# Reading a nanobody against a VapC toxin, swap by swap

The target is a type II toxin-antitoxin system VapC family toxin from Candidatus Planktophila dulcis.

Target sequence: MATIVLDTSVLIALLKSGDTHHQSAVKATSVRNEYLISAVTLGEALISAFRINEQSGRRRHQLIAKVVSQIVPIDEEIAIHAAQIRAEKNLSLADALISATSYKKKAQLWSCDRDLVKSHRSAVLI

Starting nanobody, numbered sequentially from its first residue: QVQLQESGGGLVQAGGSLRLSCAASGSGSHFLLMGWYRQAPGKQREFVAISLIMNTDYAGSVKGRFTISRDNAKNTVYLQMNSLEPEDTAVYYCNVVQDDTDYWGQGTQVTVSA

Here is the predicted structure of the unmutated complex.
């Protein structure tokens, strides 16, 4: 049993049946592991549901909370590490925060984004 | 459009077993959530069991007696119900979630006689 951080792209792929990576994400997550997300990923994943209405946003939040083992908050350590990563690499702040979260949790990072996978030491392309 | 087809309900004596099945079909053949709810006469619909891709969960009243499983190749969820009690008598409903939308079966009657 491994510890895995799912980035936003993988989580969205799981949630949306029409996503290009849906089948790959489902196959990859069919193994029992400890699956984590950053609080940044939670926020990003809820945007489209809240745009529909309040109930859809709350419902997706409840579903995500059941699917993942932990939603990891962004603390000072993660924020500082993300700044260092972004200063060195061409990543968005959100991706840098997700990468820093993965390092703090000593987790493998899963992503559908090739640039993030190339920039992170222990990452798997989905 | 997701279409659900339930089967396996019926009459059984207390202590007996039943196996419910629910086959889901339609566009997007992979479902994040498949589960079972039940509704006894005069009561609210209540949670029984849920199978997520990565986890399962049960209502406390059925834990250890009921087992949920799924066959992803057939998009089918099963509920194995053992050690049935008269209090388990209810209409059992299949539930799936796709793209933030709940889909419900028509229900199958389970009756447990003393």
């Amino acid at each position: 049993m491994a510890t895995i951080v799912l980035d936003t792209s993988v989580l969205i792929a799981l949630l949306k049946s029409g996503d290009t990576h849906h089948q790959s994400a489902v196959k990859a997550t069919s193994v029992r592991n400890e699956y984590l997300i950053s609080a940044v990923t939670l926020g990003e994943a809820l945007i489209s549901a809240f745009r529909i209405n309040e109930q859809s946003g709350r419902r997706r939040h409840q579903l995500i909370a059941k699917v993942v083992s932990q939603i990891v908050p962004i603390d000072e350590e993660i924020a500082i590490h993300a700044a260092q990563i972004r200063a060195e690499k061409n990543l968005s702040l959100a991706d840098a925060l997700i990468s820093a979260t993965s390092y703090k949790k000593k987790a493998q990072l899963w992503s559908c984004d090739r640039d993030l996978v190339k920039s992170h030491r222990s990452a798997v392309l989905i | 459009q997701v279409q659900l087809q339930e089967s396996g309900g019926g009459l059984v004596q207390a202590g007996g077993s039943l196996r419910l099945s629910c086959a889901a079909s339609g566009s997007g053949s992979h479902f994040l959530l498949m589960g079972w709810y039940r509704q006894a006469p005069g009561k609210q619909r209540e949670f029984v069991a849920i199978s997520l891709i990565m986890n399962t969960d049960y209502a406390g009243s059925v834990k250890g007696r009921f087992t949920i499983s799924r066959d992803n190749a057939k998009n089918t969820v099963y509920l194995q119900m053992n050690s049935l009690e008269p209090e388990d008598t209810a209409v059992y409903y299949c539930n799936v979630v796709q793209d933030d939308t709940d889909y419900w079966g028509q229900g199958t009657q389970v009756t447990v006689s003393a």

The structures and binding outcomes below all come from computation; nobody has measured them, so read each one as a model's prediction.

## N55E

Here N55E is predicted to lower binding relative to the incumbent, meaning the best design so far, which at this point is the starting nanobody. The incumbent stays as it is. Binder residue 55 sits in CDR2, where the N55 side chain hydrogen-bonds to the backbone of the target's K66. With glutamate there, the model can't settle on a position for the side chain, and that hydrogen bond is gone. A negative charge near a lysine sounds attractive on paper, but no salt bridge shows up. The likely reason for the drop is the lost hydrogen bond with nothing dependable in its place.

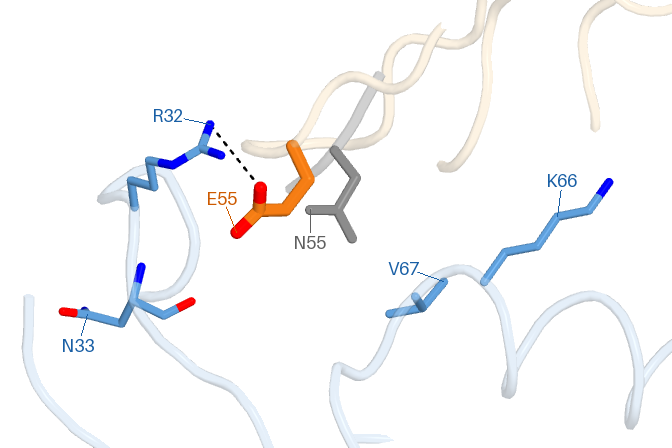
Close-up of N55E, with the old side chain in gray, the new one in orange and the target's R32, N33, K66 and V67 in blue. Throughout, dashed lines are the polar contacts of just the one model drawn; the text follows the consensus of the predictions, so the two can differ.

## H30Y and D100E

Upon H30Y and D100E together, the complex with the target is predicted to form more readily, so this double variant becomes the incumbent. In CDR1, H30 rests against the target's V26; Y30 keeps that and also reaches H22 on the same face. In CDR3, D100 makes a salt bridge with the target's R60. E100 holds R60, adds a salt bridge with K16, lies against L63, and makes a hydrogen bond from its own backbone to R59. The binder's Q98 loses its contact with S17. Glutamate is longer than aspartate and just as negative, which probably helps it serve two basic residues, but the swaps arrive together and the gain can't be divided between them.

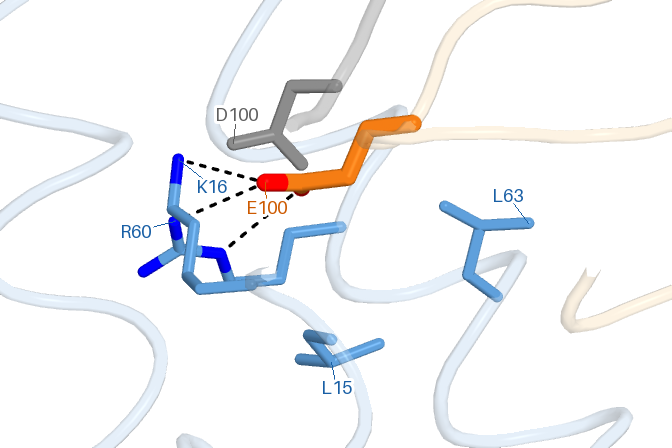
Close-up of D100E, showing the target's L15, K16, R60 and L63.

## M54L

Following M54L, the complex with the target is predicted to be less stable, and the incumbent holds. M54 is in CDR2, lying across the target's T29, Y35 and V67. L54 keeps only the Y35 contact. Both side chains are nonpolar, so polarity isn't the issue; leucine's different shape probably covers less of this patch.

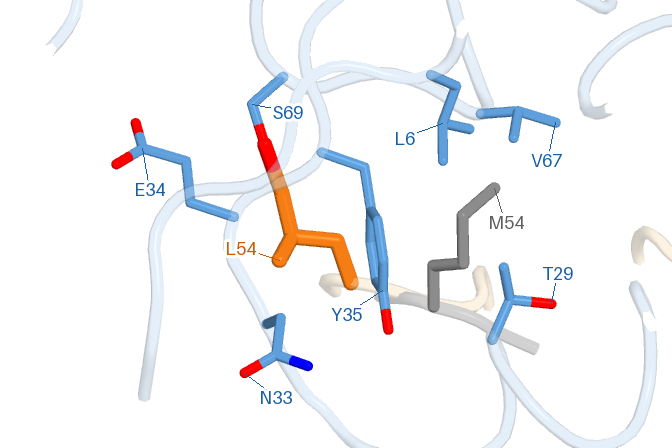
Close-up of M54L, showing the target's L6, T29, N33, E34, Y35, V67 and S69.

## Y30L and T101H

The variant with Y30L and T101H binds the target worse, probably, so neither swap is carried forward. In CDR1, Y30 touches the target's H22 and V26, while L30 keeps V26 and loses H22. In CDR3, T101 is only loosely near the target's R59, and H101 makes no lasting contact at all. Losing the aromatic ring beside H22 is the more visible change, but with two swaps at once it's only a suspect.

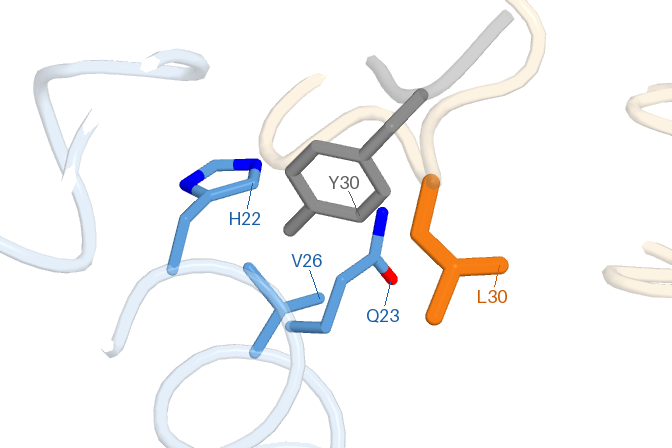
Close-up of Y30L, showing the target's H22, Q23 and V26.

## L52V

In this model, L52V appears to leave the binder better at binding the target, and it becomes part of the incumbent. This CDR2 residue sits against the target's K66 and V67, and the smaller valine keeps both contacts. The differences are next door: the binder's I50 now touches K66, and M54 reaches V31 and makes a backbone hydrogen bond to R32. One reading is that a slimmer residue 52 lets its neighbors settle closer to the target.

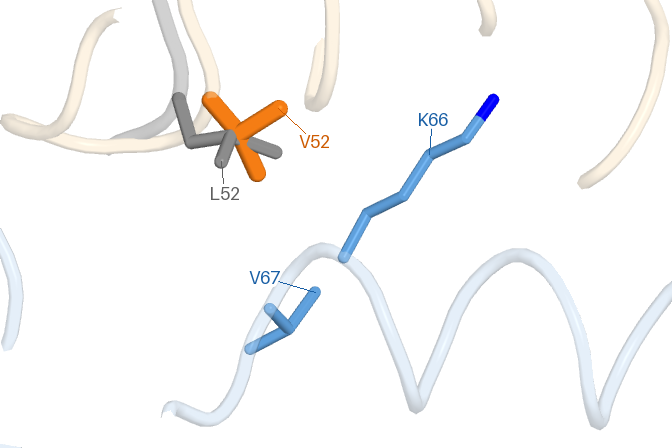
Close-up of L52V, showing the target's K66 and V67.

## L32N and E100D

Carrying L32N and E100D, the binder is predicted to attach to the target far less firmly, and the incumbent stays. In CDR1, L32 lies against the target's V67; N32 gives that up for a side-chain hydrogen bond to the backbone of L14. In CDR3, D100 still forms salt bridges with K16 and R60, but the contact with L63 and the backbone hydrogen bond to R59 disappear. Around them, the binder's L33 gains L63 and I53 gains L14, while V52 loses K66 and M54 loses R32. A polar side chain in a greasy spot and a shorter acid are both plausible culprits, and this variant can't tell them apart.

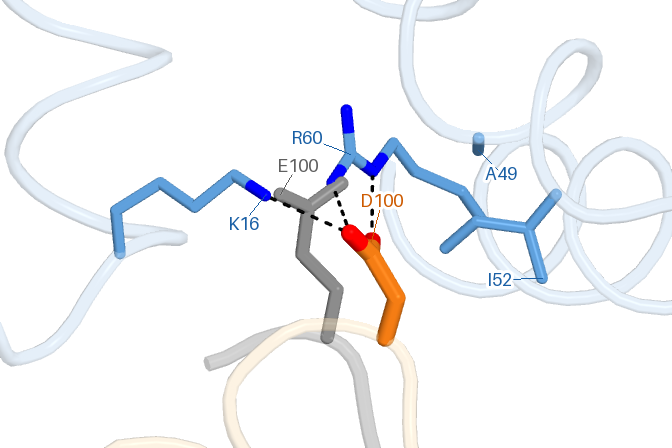
Close-up of E100D, with the old binder laid onto the new pose and the target's K16, A49, I52 and R60 shown.

## D99Y

Here D99Y is predicted to lower binding by a large margin, so the incumbent keeps its aspartate. D99 is in CDR3, and its side chain hydrogen-bonds to the target's S17 twice over, to the backbone and to the serine side chain. The model finds no reliable placement for Y99, and both bonds vanish. The simplest inference is that a big aromatic ring can't stand in for a compact acid at this serine.

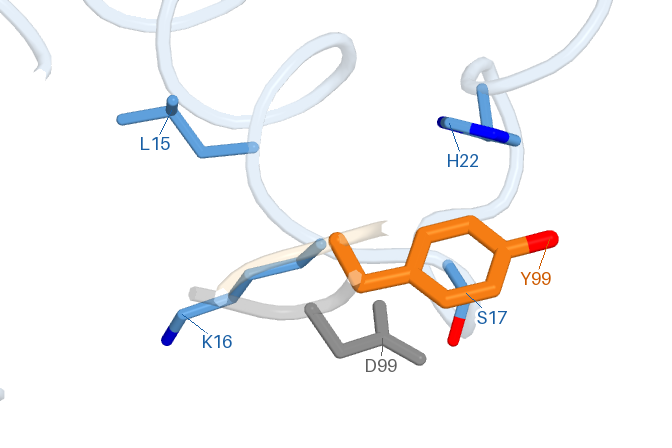
Close-up of D99Y, showing the target's L15, K16, S17 and H22.

## M54A

Upon M54A, the complex with the target is predicted to form more readily, and A54 joins the incumbent. By this stage M54 touches the target's S30, V31 and R32 and makes a backbone hydrogen bond to R32. A54 keeps all three packing contacts and loses the hydrogen bond, while the binder's I53 picks up Y35. The contacts don't really account for the gain. Perhaps the small side chain fits this loop with less crowding, but that is a guess.

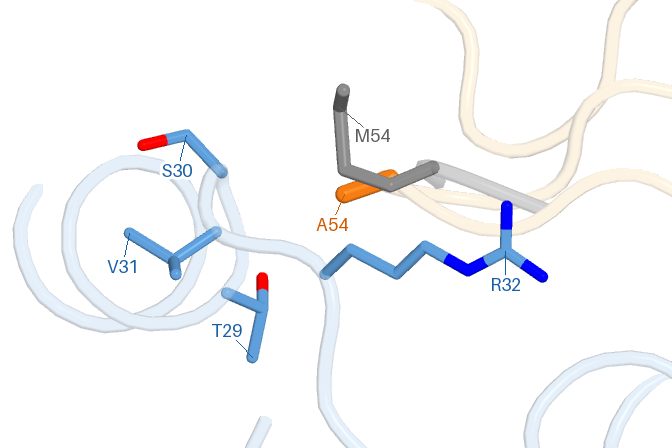
Close-up of M54A, showing the target's T29, S30, V31 and R32.

## V97D and D99I

Following V97D and D99I, the complex with the target is predicted to be far less stable, and neither swap is kept. Both residues are in CDR3. V97 sits against the target's L63, and D99 holds S17 with its pair of hydrogen bonds. Neither replacement gets a dependable position, so all of that goes. The chemistry is reversed at both sites: a charge goes where a nonpolar side chain met a leucine, and a nonpolar side chain goes where an acid met a serine. How much each costs is not separable here.

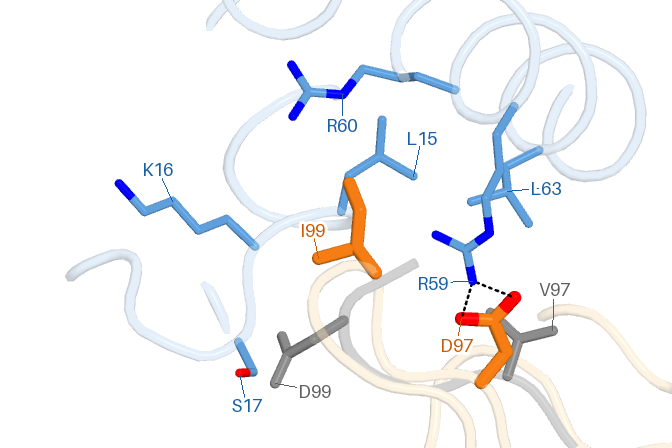
Close-up of V97D and D99I, showing the target's L15, K16, S17, R59, R60 and L63.

## L33Y and V52D

The variant with L33Y and V52D binds the target far worse, probably, and the incumbent is unchanged. L33 in CDR1 lies along the target's K66, and V52 in CDR2 touches K66 and V67. Neither Y33 nor D52 is placed with any confidence. D52 might be expected to pair with K66, but no such salt bridge appears. A charged group beside V67 is a poor match in polarity, which may be part of the problem; the share belonging to Y33 is unknown.

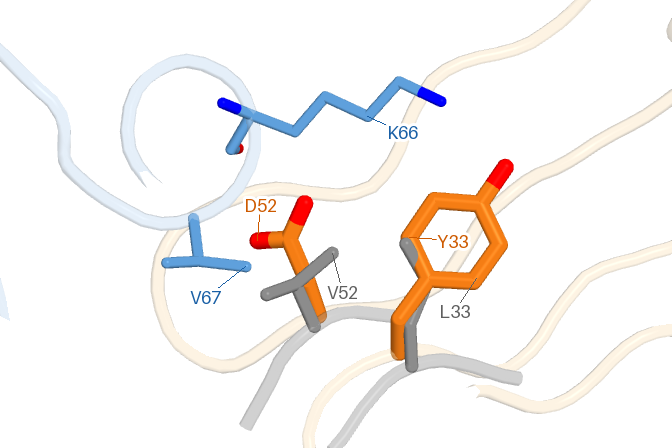
Close-up of L33Y and V52D, showing the target's K66 and V67.

## A54G and E100W

In this model, A54G and E100W together appear to leave the binder much worse at binding the target, so the incumbent stands. In CDR2, A54 touches S30, V31 and R32, whereas G54 hardly meets the target. In CDR3, E100 has salt bridges with K16 and R60, a backbone hydrogen bond to R59 and contact with L63. W100 trades these for broad packing on L15, R60, L63 and I64. Elsewhere the binder's L32 gains L14, I53 gains V67, and V52 loses K66. Tryptophan touches plenty, yet it can't offer a negative charge to the basic residues, which is probably a good part of the loss.

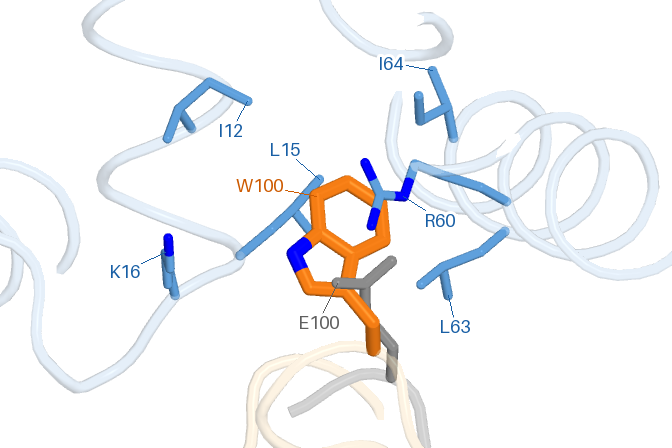
Close-up of E100W, showing the target's I12, L15, K16, R60, L63 and I64.

## T101D and D102Q

Carrying T101D and D102Q, the binder is predicted to attach to the target with about equal firmness, and the incumbent is retained. These CDR3 neighbors both face the target's R59: T101 only loosely, D102 through a salt bridge. Neither D101 nor Q102 makes a lasting contact. E100 also loses its K16 salt bridge and its backbone hydrogen bond to R59, though it gains L15, and the binder's L32 gains L63. The even result suggests that the R59 salt bridge either contributes little or is offset by these shifts.

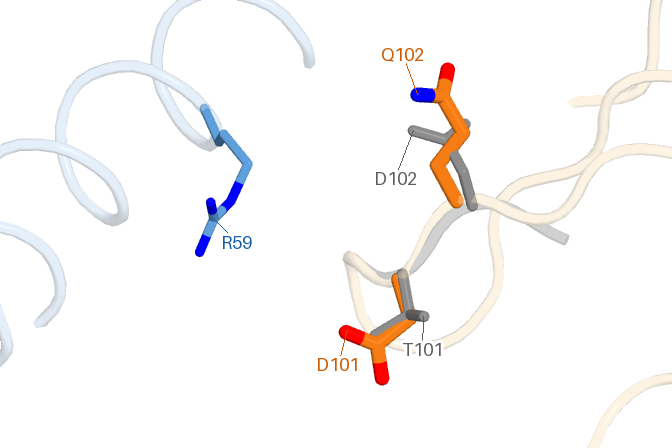
Close-up of T101D and D102Q, showing the target's R59.

## N55R

Here N55R is predicted to keep binding about steady, so it isn't adopted. In the current incumbent, the N55 side chain hydrogen-bonds to the backbone of the target's N33. R55 hydrogen-bonds to the backbone of K66 instead. The binder's I53 gains V67 and A54 loses S30. One hydrogen bond replaces another, which fits a level outcome.

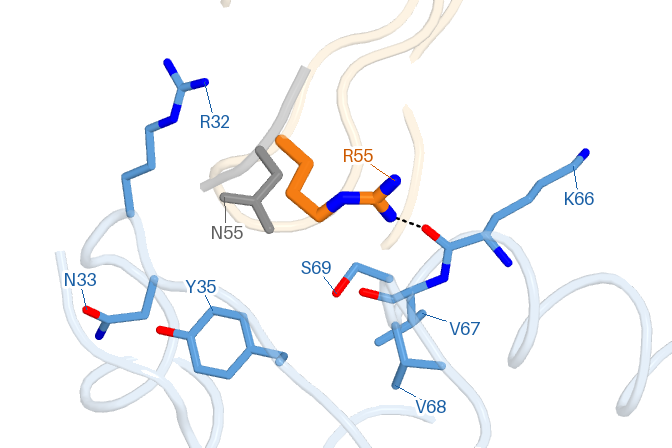
Close-up of N55R, showing the target's R32, N33, Y35, K66, V67, V68 and S69.

## D99P

Upon D99P, the complex with the target is predicted to form far less readily, and the incumbent keeps D99. The side-chain hydrogen bonds to S17 are lost again, and P99 has no settled position. Proline's side chain has no group that can hydrogen-bond, so it can't replace what aspartate does here.

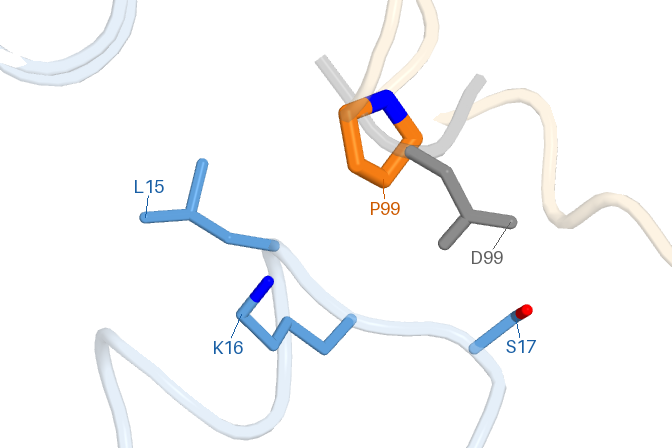
Close-up of D99P, with the variant laid onto the earlier design's pose and the target's L15, K16 and S17 shown.

## Y30N

Following Y30N, the complex with the target is predicted to be about equally stable, and the incumbent keeps its tyrosine. Y30 lies against H22 and V26. N30 stays on H22, gives up V26, and forms a hydrogen bond to the target's Q23. A polar contact seems to make up for the smaller nonpolar one.

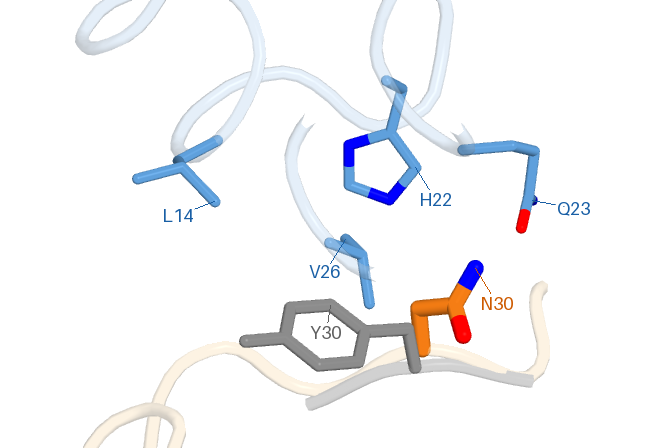
Close-up of Y30N, showing the target's L14, H22, Q23 and V26.

## I53L and N55R

The variant with I53L and N55R binds the target better, probably, and both swaps enter the incumbent. In CDR2, I53 touches T29 and Y35; L53 drops T29, keeps Y35 and adds L14 and V67. The R55 side chain now hydrogen-bonds to the backbone of both K66 and V67, where N55 had N33. The binder's E100 gains L15, while V52 loses K66 and A54 loses S30. N55R alone comes out about level on this same incumbent, so the gain points to I53L or to the pairing. Leucine's extra nonpolar contacts are a reasonable explanation.

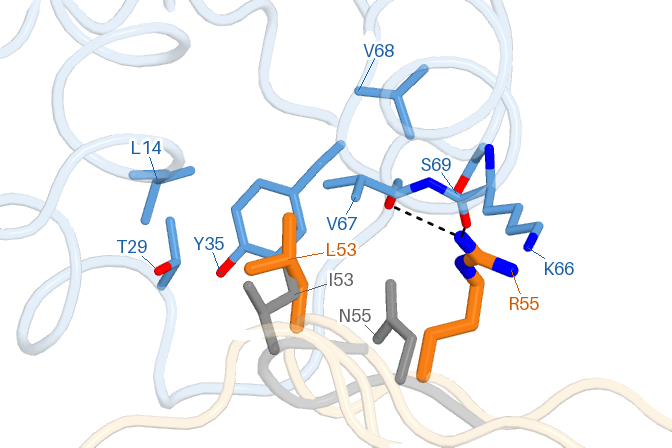
Close-up of I53L and N55R, showing the target's L14, T29, Y35, K66, V67, V68 and S69.

## Y30L

In this model, Y30L alone appears to leave the binder worse at binding the target, so Y30 stays in the incumbent. L30 keeps V26 but loses H22, and the binder's E100 loses L15. With no second swap to blame, leucine itself looks unfavorable here. N30, which held on to H22, came out level, so the H22 contact is probably what matters.

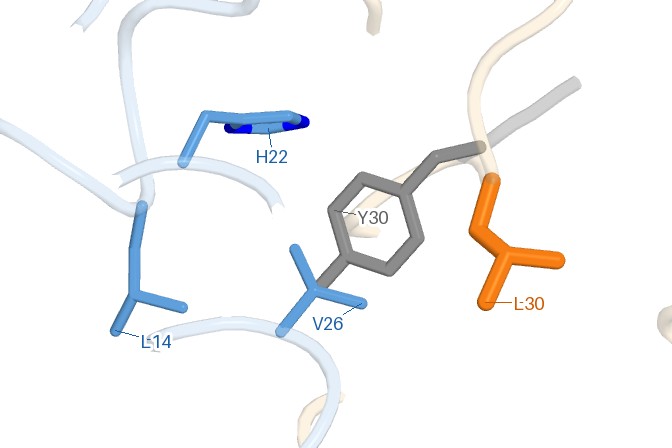
Close-up of Y30L, showing the target's L14, H22 and V26.

## L32Y

Carrying L32Y, the binder is predicted to attach to the target less firmly, and the incumbent keeps L32. L32 touches only V67, while Y32 spreads over L14, L15, L63 and V67. The binder's L53 also gains T29, but Y30 loses H22 and E100 loses L15. More contact at one residue doesn't help overall; the bulkier ring may be disturbing its neighbors.

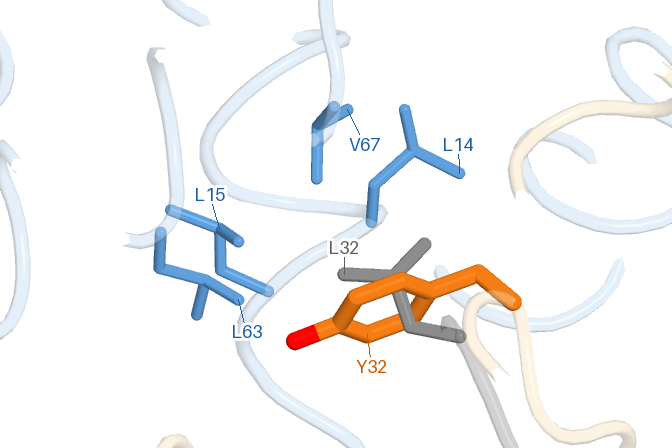
Close-up of L32Y, showing the target's L14, L15, L63 and V67.

## Where the design ends up

The best design overall is the one that took on I53L and N55R. It differs from the start by H30Y, L52V, I53L, M54A, N55R and D100E, and is predicted to bind far better than the starting nanobody.

Best design: QVQLQESGGGLVQAGGSLRLSCAASGSGSYFLLMGWYRQAPGKQREFVAISVLARTDYAGSVKGRFTISRDNAKNTVYLQMNSLEPEDTAVYYCNVVQDETDYWGQGTQVTVSA

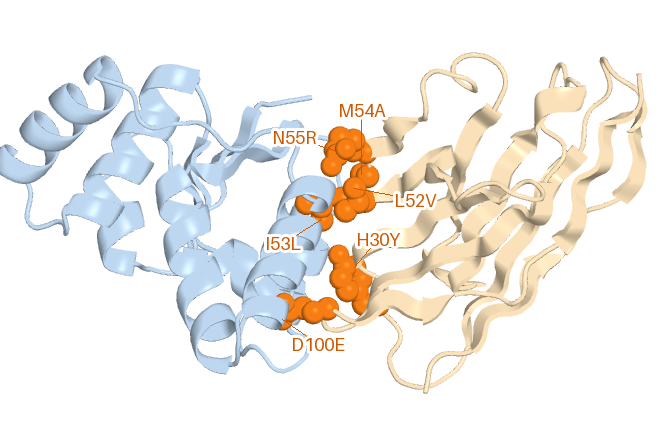
The whole complex, with the target in pale blue, the binder in pale orange and the side chains that differ from the start as orange spheres.

## What this target wants from a binder

The predictions favor a compact acid at binder position 99, facing the target's S17. Tyrosine and proline each cost a lot there on their own, and isoleucine did so alongside V97D. This is the clearest lesson of the set.

At position 100, they favor glutamate, which can pair with R60 and also lie against L63. Aspartate and tryptophan both appeared in much weaker variants, but always with a second swap, so the preference is likely rather than proven. The acid at 102 looks more expendable: losing it along with T101 changed little.

Around L14, L63 and V67, the target wants nonpolar side chains of the right size. Leucine at 32 is favored over tyrosine, valine at 52 over leucine, and leucine at 53 probably over isoleucine. L33 and V97 seem worth keeping nonpolar too, though each was tested only in a pair. Position 54 prefers alanine to methionine, and leucine did worse than methionine there.

At position 30, look for a side chain that keeps hold of H22: tyrosine and asparagine come out level, leucine worse. At 55, use one that can hydrogen-bond to the target's backbone, such as asparagine or arginine, and avoid glutamate.

The broader caution is that adding contacts isn't enough. Large aromatic residues at 32 and 100 touched more of the target's nonpolar surface, yet both variants were predicted to bind worse. An acid placed near K66, at 52 or 55, never formed a visible salt bridge either.